# Fitting a minibinder to adenylate kinase

This site on adenylate kinase from Hyphomicrobiales mixes aromatic and aliphatic side chains with glutamates, arginines and histidines. A binder must cover the oily patches without leaving polar groups cut off from both water and partners.

Target sequence: MTVILIGGTSHAGKSSLAARIAGKRGWTQQSTDMLARHPGRPWPEPRPEIAEFYSQLSPDTAHWLLLAHHENMRPMIGRIIGDALSRGRNLVLEGSALRPEYMADWASETVHCLFLHAEPDHIAERIYANSRYHEQAGSQRALIDAFITRSLIDNNAGLESARKHGIRIVSVTTDEAATELLAGLAP

Starting 68-residue minibinder: MKNKEKQTKEEVKEAYEKILKEEGIKPDSDYGKVAKFLIKKLGKNGELSEDLEYIFDLFDKFLKKKLK

Predicted structure:
Amino acid sequence: MTVILIGGTSHAGKSSLAARIAGKRGWTQQSTDMLARHPGRPWPEPRPEIAEFYSQLSPDTAHWLLLAHHENMRPMIGRIIGDALSRGRNLVLEGSALRPEYMADWASETVHCLFLHAEPDHIAERIYANSRYHEQAGSQRALIDAFITRSLIDNNAGLESARKHGIRIVSVTTDEAATELLAGLAP
Amino acid sequence: MKNKEKQTKEEVKEAYEKILKEEGIKPDSDYGKVAKFLIKKLGKNGELSEDLEYIFDLFDKFLKKKLK
């Protein structure tokens, strides 16, 4: 059996890469995004107190809170990985909570770890599209801008951590990239 | 430590400020900034909205874990 972990910051393209890999083998695909209670994103409609909370924090403090949130998720993610291994199930698990420093502890002959690093402009473009940025009022745009800044901080922090912990860095999510990644896995 | 039948915003605020001081948490740190915001948002009976309750629970758990 094989477990593939795909980390990467929000909007890096993890779901697309995971879908291609899982689809080529008929493996189960799962996201960590449904494990957490919200801190909420500022779109489609922000909750007023959450919007105020994020508007009053520096991007660095908002990023620190994201890291604390991911640490809170870590035990449940470990259980998902362990359950797949114990059942002999092939799994592609993706999510921003799959931080390289966590993946270093989970990596093994059966657990393969990837960190998807995206170009900063690609992350921003996807967030603009998903939030419908150009249709928003100025105050809403300011919240989306702050979310982008935090996401870019997280993208860079993830890259640095992947380098530090020897986690494989991937920057391409094409069908050919998925084929190549699968061909590189040891039998 | 205060022992009260009814907690007010001021009593919850004082308890948290004491804990932050005892743990050596500076006001301009990440923890300090989050704590200041949450204290500001306390209702008169020391409650937080449902939206902020998760952030508080996360903050409290992480604070205890990070500081021992």

All structures and binding effects here are predicted, and none is an experimental finding. Each variant is compared with the parent, the best design so far, and its swaps carry forward only if it becomes the new parent.

## E53->Q

Does removing a charge from binder helix 3 matter?

Result: The variant ranks about level with the parent, which stays. Neither side chain keeps contact with the target.

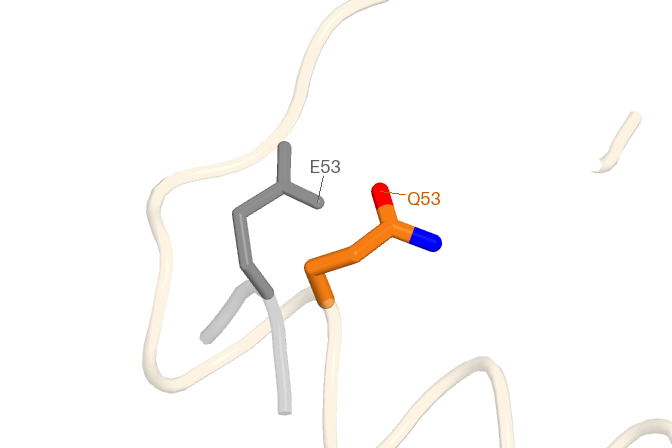
E53->Q, with the old side chain gray and the new orange; target residues, blue in other close-ups, are too distant to appear. Dashes in these pictures mark polar contacts in a single prediction; some don't hold up in repeat predictions, and the text doesn't count them.

## K33->E + A35->L + D60->M + F62->Q

What happens when binder helices 2 and 3 change together?

Result: Predicted binding is stronger, making this the new parent. Where K33 only grazed the target's S58 and T61, E33 hydrogen-bonds to both. Like F62, Q62 lies against target A68, but it also meets W64 and offers E71 a hydrogen bond that phenylalanine cannot. Positions 35 and 60 make no lasting contact. The polar pairings may help, though this variant isolates no swap.

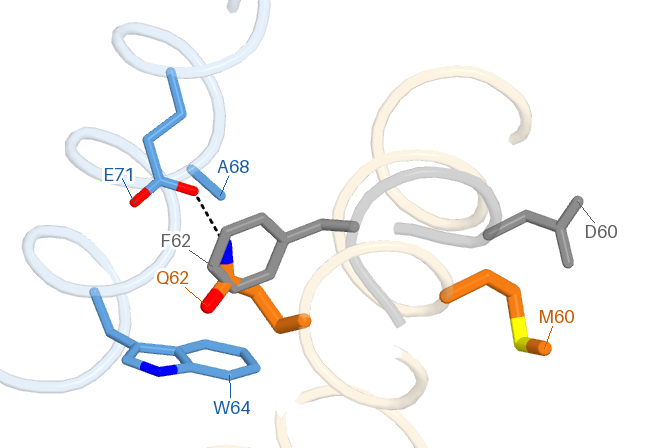
F62->Q and D60->M, with target W64, A68 and E71.

## E33->K + S49->D + I55->F + Q62->R

How do altered charges and an added ring fare?

Result: They score below the parent and are dropped. K33 loses the hydrogen bonds to target S58 and T61. In a binder loop, D49 pairs with target R47 but approaches the like-charged E49. On helix 3, F55 trades target P39 for target Y54, and R62 forms a salt bridge with target E71. The new ion pairs apparently fail to offset the costs.

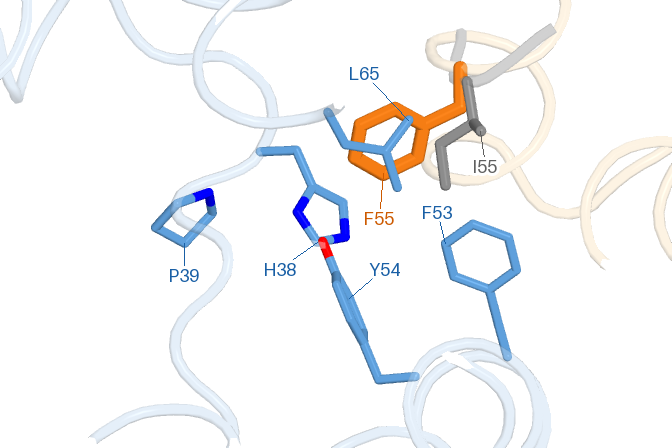
I55->F among target H38, P39, F53, Y54 and L65.

## V34->N

What does an amide do in place of this helix 2 valine?

Result: The variant ranks far lower, so the parent stays. V34 rests against target W64 and L65, whereas the variant cannot be placed reliably on the target. Burying an amide against these hydrophobic side chains is probably costly.

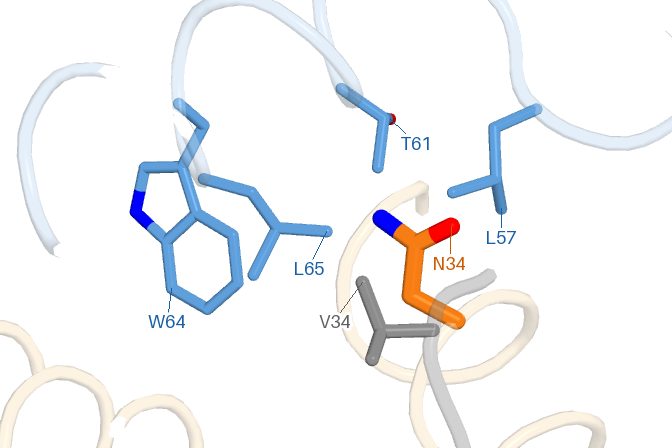
V34->N laid onto the parent's pose, beside target L57, T61, W64 and L65.

## D30->K + G46->L + L58->F + Q62->R

What follows from larger side chains across both helices and their connecting loop?

Result: Predicted binding is much weaker, and the set is discarded. In the parent, D30 hydrogen-bonds to target T61, L58 fits against target A68, H69 and N72, and Q62 hydrogen-bonds to target E71. G46 has no steady partner. Lost bonding or crowding could be responsible, but without a dependable model of the complex the cause remains open.

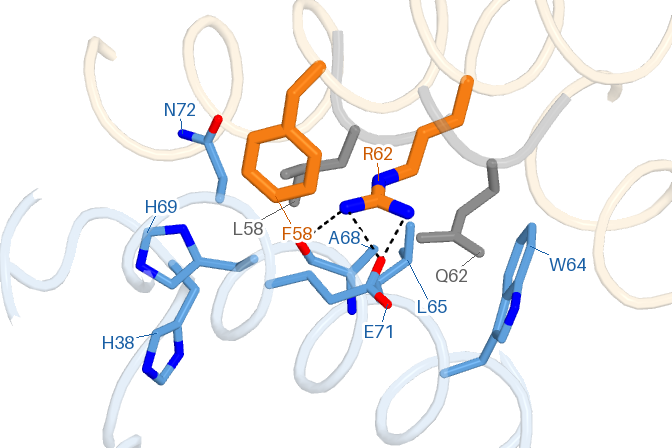
L58->F and Q62->R, with target residues including W64, A68, H69 and E71.

## D57->N

Does neutralizing this helix 3 aspartate make a difference?

Result: The ranking hardly moves, and the parent is retained. Neither residue engages the target. Binder Y54 slips away from target R37 at no evident cost.

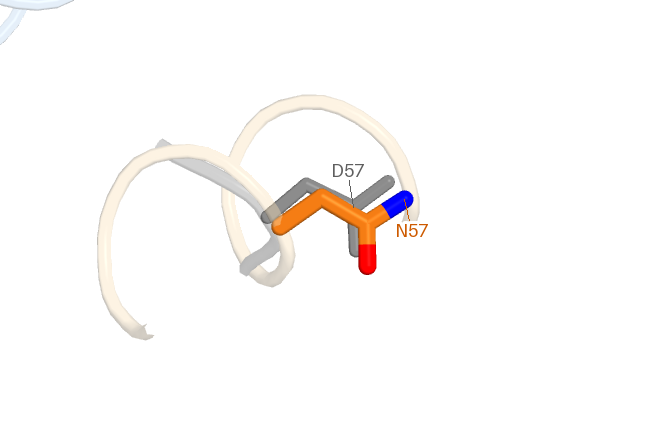
D57->N, with no target residue near enough to draw.

## L52->D

How does an acid compare with leucine early in helix 3?

Result: It comes out ahead in the prediction, and the variant becomes the parent. L52 lay against target E49, which D52 only brushes, and binder K40 loses its hydrogen bond to target Q56. These contacts do not explain the gain. One possibility is that aspartate suits the positive end of the helix dipole.

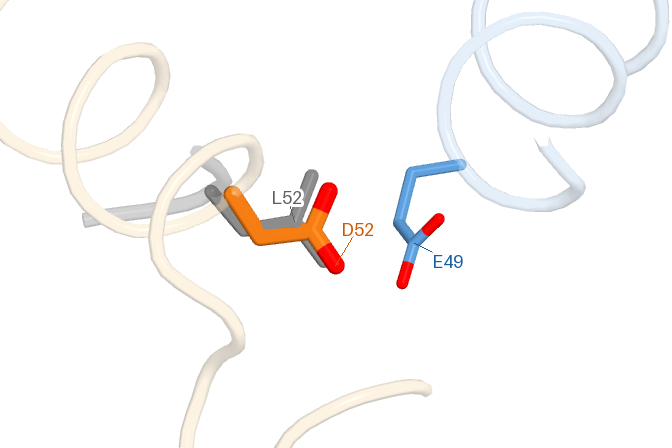
L52->D beside target E49.

## E33->K

What does this helix 2 charge reversal do alone?

Result: Predicted binding is essentially unchanged, and the parent keeps E33. Lysine gives up the hydrogen bonds to target S58 and T61 and merely skims L57 and T61. Those bonds therefore seem to add little here, perhaps because water can replace them.

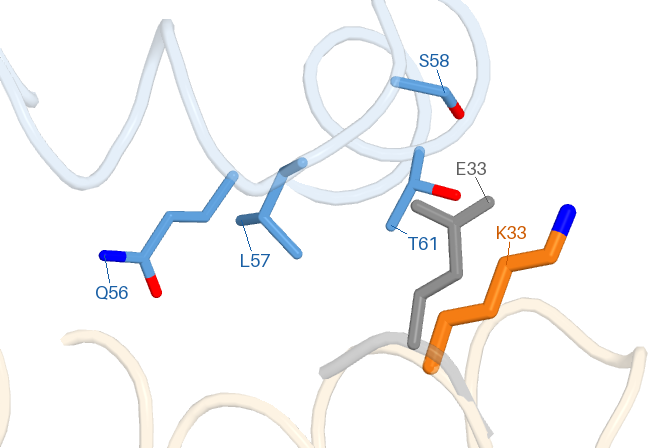
E33->K near target Q56, L57, S58 and T61.

## L58->N

Can a polar side chain of similar size serve at this helix 3 position?

Result: The swap is predicted to destabilize the complex greatly and is not kept. Leucine's packing against target A68 and H69 gives way to a hydrogen bond with N72, while binder Y54 and K61 lose their own bonds to that residue. The new bond appears a poor substitute for nonpolar coverage.

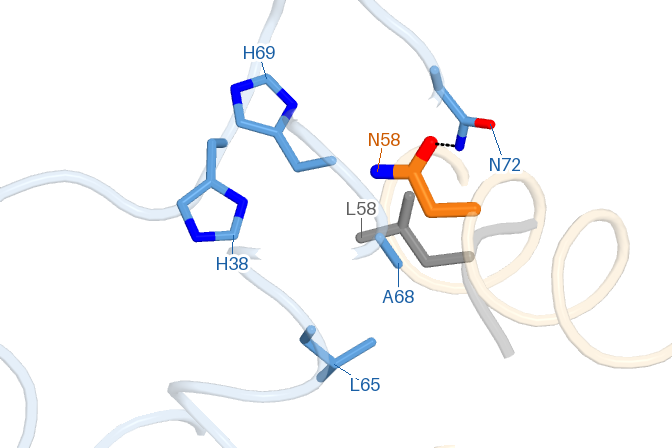
L58->N among target H38, L65, A68, H69 and N72.

## Y31->W + Y54->E + I55->L + K61->L

What if a larger ring on helix 2 accompanies a reworked helix 3?

Result: The variant falls far behind in the prediction, leaving the parent in place. No trustworthy bound arrangement emerges. In the parent, Y31 meets target W64, I55 meets target P39, F53 and L65, and K61 hydrogen-bonds to target N72. Binder Y54 lies along target R37, H38 and H69 and hydrogen-bonds to H69 and N72. Losing that ring is a plausible cause, but any of the swaps could contribute.

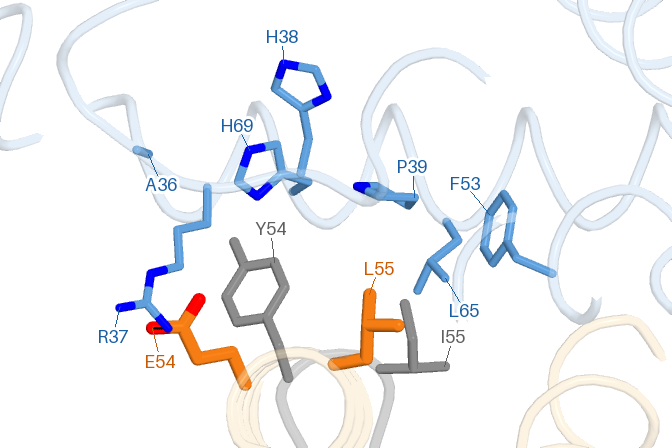
Y54->E and I55->L, with target residues including R37, P39, F53 and H69.

## D51->K

Does the sign of the charge matter near the start of helix 3?

Result: The two designs rank about equally, so D51 stays. Aspartate pairs with target R47 but sits near the negative E49. Lysine instead faces a like charge in R47 and hydrogen-bonds to the backbone of target P39. Gains and losses may cancel on this mixed surface.

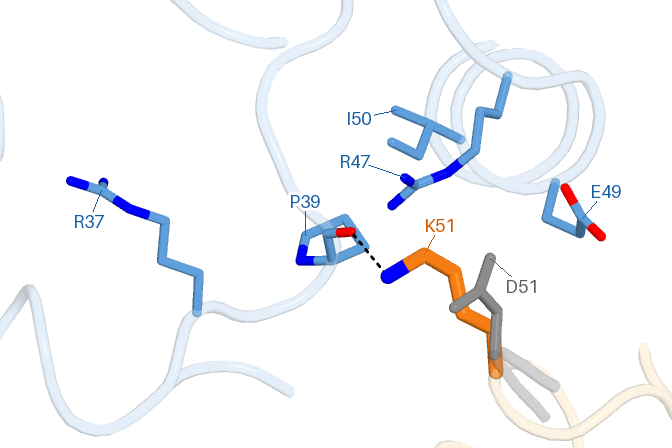
D51->K with target R37, P39, R47, E49 and I50.

## E5->K + E33->K + E47->K + D52->L

How does the binder fare with these acids replaced?

Result: It scores far below the parent, which is retained. Loop positions 5 and 47 have no stable target contact, K33 forfeits the bonds to target S58 and T61, and L52 again leans on target E49. Undoing L52->D probably contributes, while E33->K alone was neutral. The contacts do not explain so large a drop, which might also reflect the shift toward positive charge.

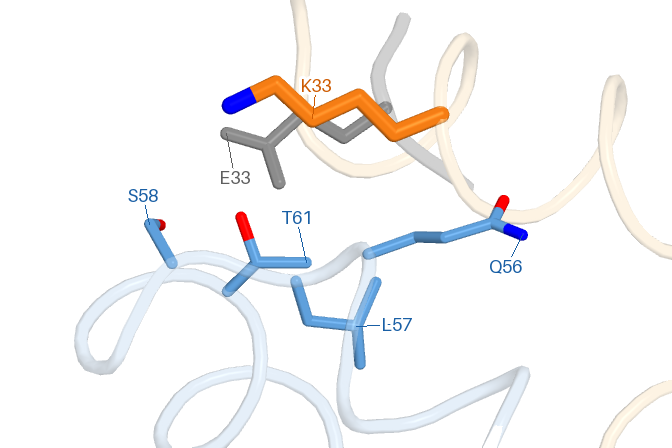
E33->K from this combination, with target Q56, L57, S58 and T61.

## V34->Y

How does an aromatic ring compare with valine on helix 2?

Result: Predicted binding is far weaker, and valine stays. Tyrosine still touches target L65 but loses W64. Together with V34->N, this suggests a space suited to something both compact and nonpolar.

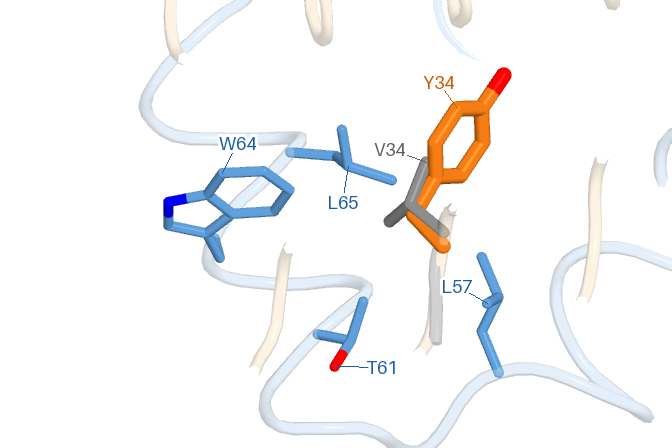
V34->Y beside target L57, T61, W64 and L65.

## E53->Q

Does this helix 3 swap behave differently in the current parent?

Result: Again the prediction is roughly a tie, and the parent stands. Position 53 still has no steady target partner with either side chain.

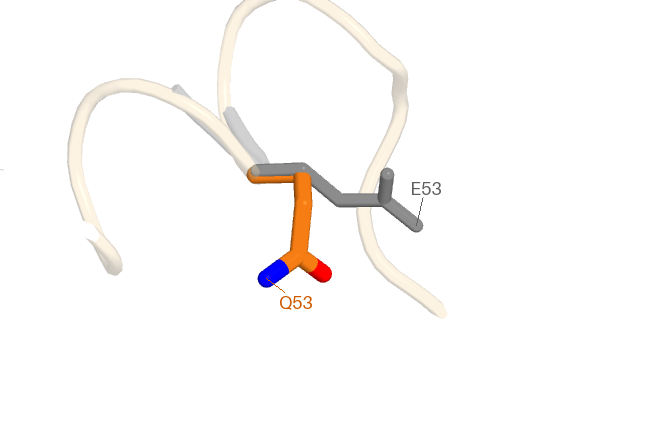
E53->Q, with no target residue within drawing range.

## Y31->M

What happens when a flexible thioether replaces this helix 2 ring?

Result: The variant ranks higher and becomes the parent. Methionine, like tyrosine, rests on target W64 and may adapt better to its indole ring. Elsewhere, binder K44 gains a salt bridge to target E52 and binder L58 reaches target N72, so the benefit may be partly indirect.

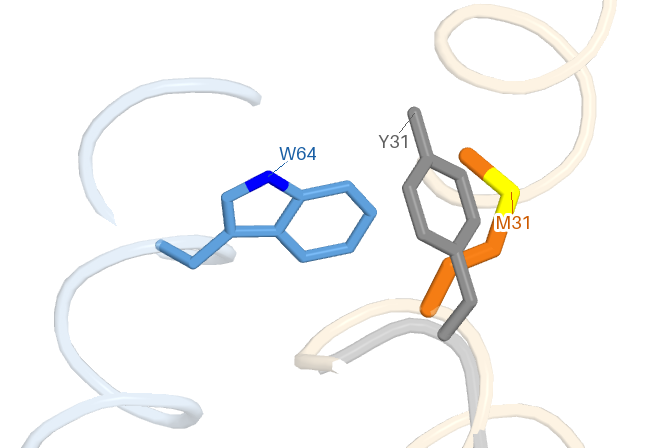
Y31->M against target W64.

## Y31->M + K33->E + A35->L + L52->D + D60->M + F62->Q

The best design overall carries these swaps. It ranks far above the start, and its interface is predicted with confidence.

Final sequence: MKNKEKQTKEEVKEAYEKILKEEGIKPDSDMGEVLKFLIKKLGKNGELSEDDEYIFDLFMKQLKKKLK

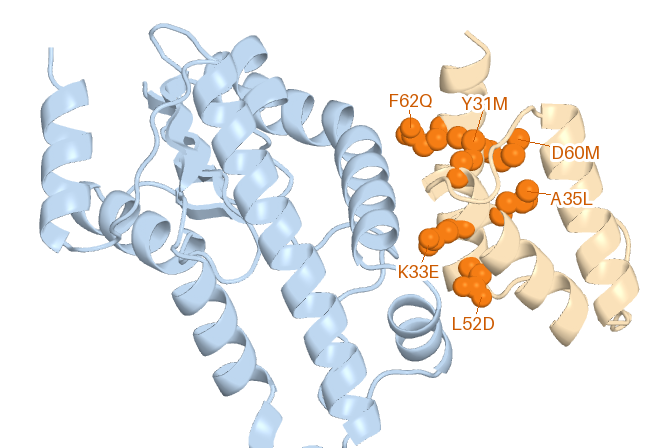
The final complex, with the target pale blue, the binder pale orange and side chains that differ from the start as orange spheres.

## What does this target want from a binder?

The predictions favor a closely fitted nonpolar center. The clearest evidence is for compact V34 against target W64 and L65, flexible M31 against target W64, and L58 against target A68 and H69. Binder F37 and I55 extend this packing to target F53, and aromatic Y54 covers target H38 and H69, though none of these is tested alone.

Around that center, the modelled interface is polar: binder D30 bonds to target T61, and binder K41 and K44 pair with target E52. Q62 arrives only as part of a favorable group. Aspartate is preferred to leucine at binder position 52, while positions 33 and 51 each tolerate either charge.

The predictions argue against asparagine at binder positions 34 or 58, a bulky ring at 34 and, more tentatively, replacing many acids at once. An added hydrogen bond should not be expected to pay for lost packing.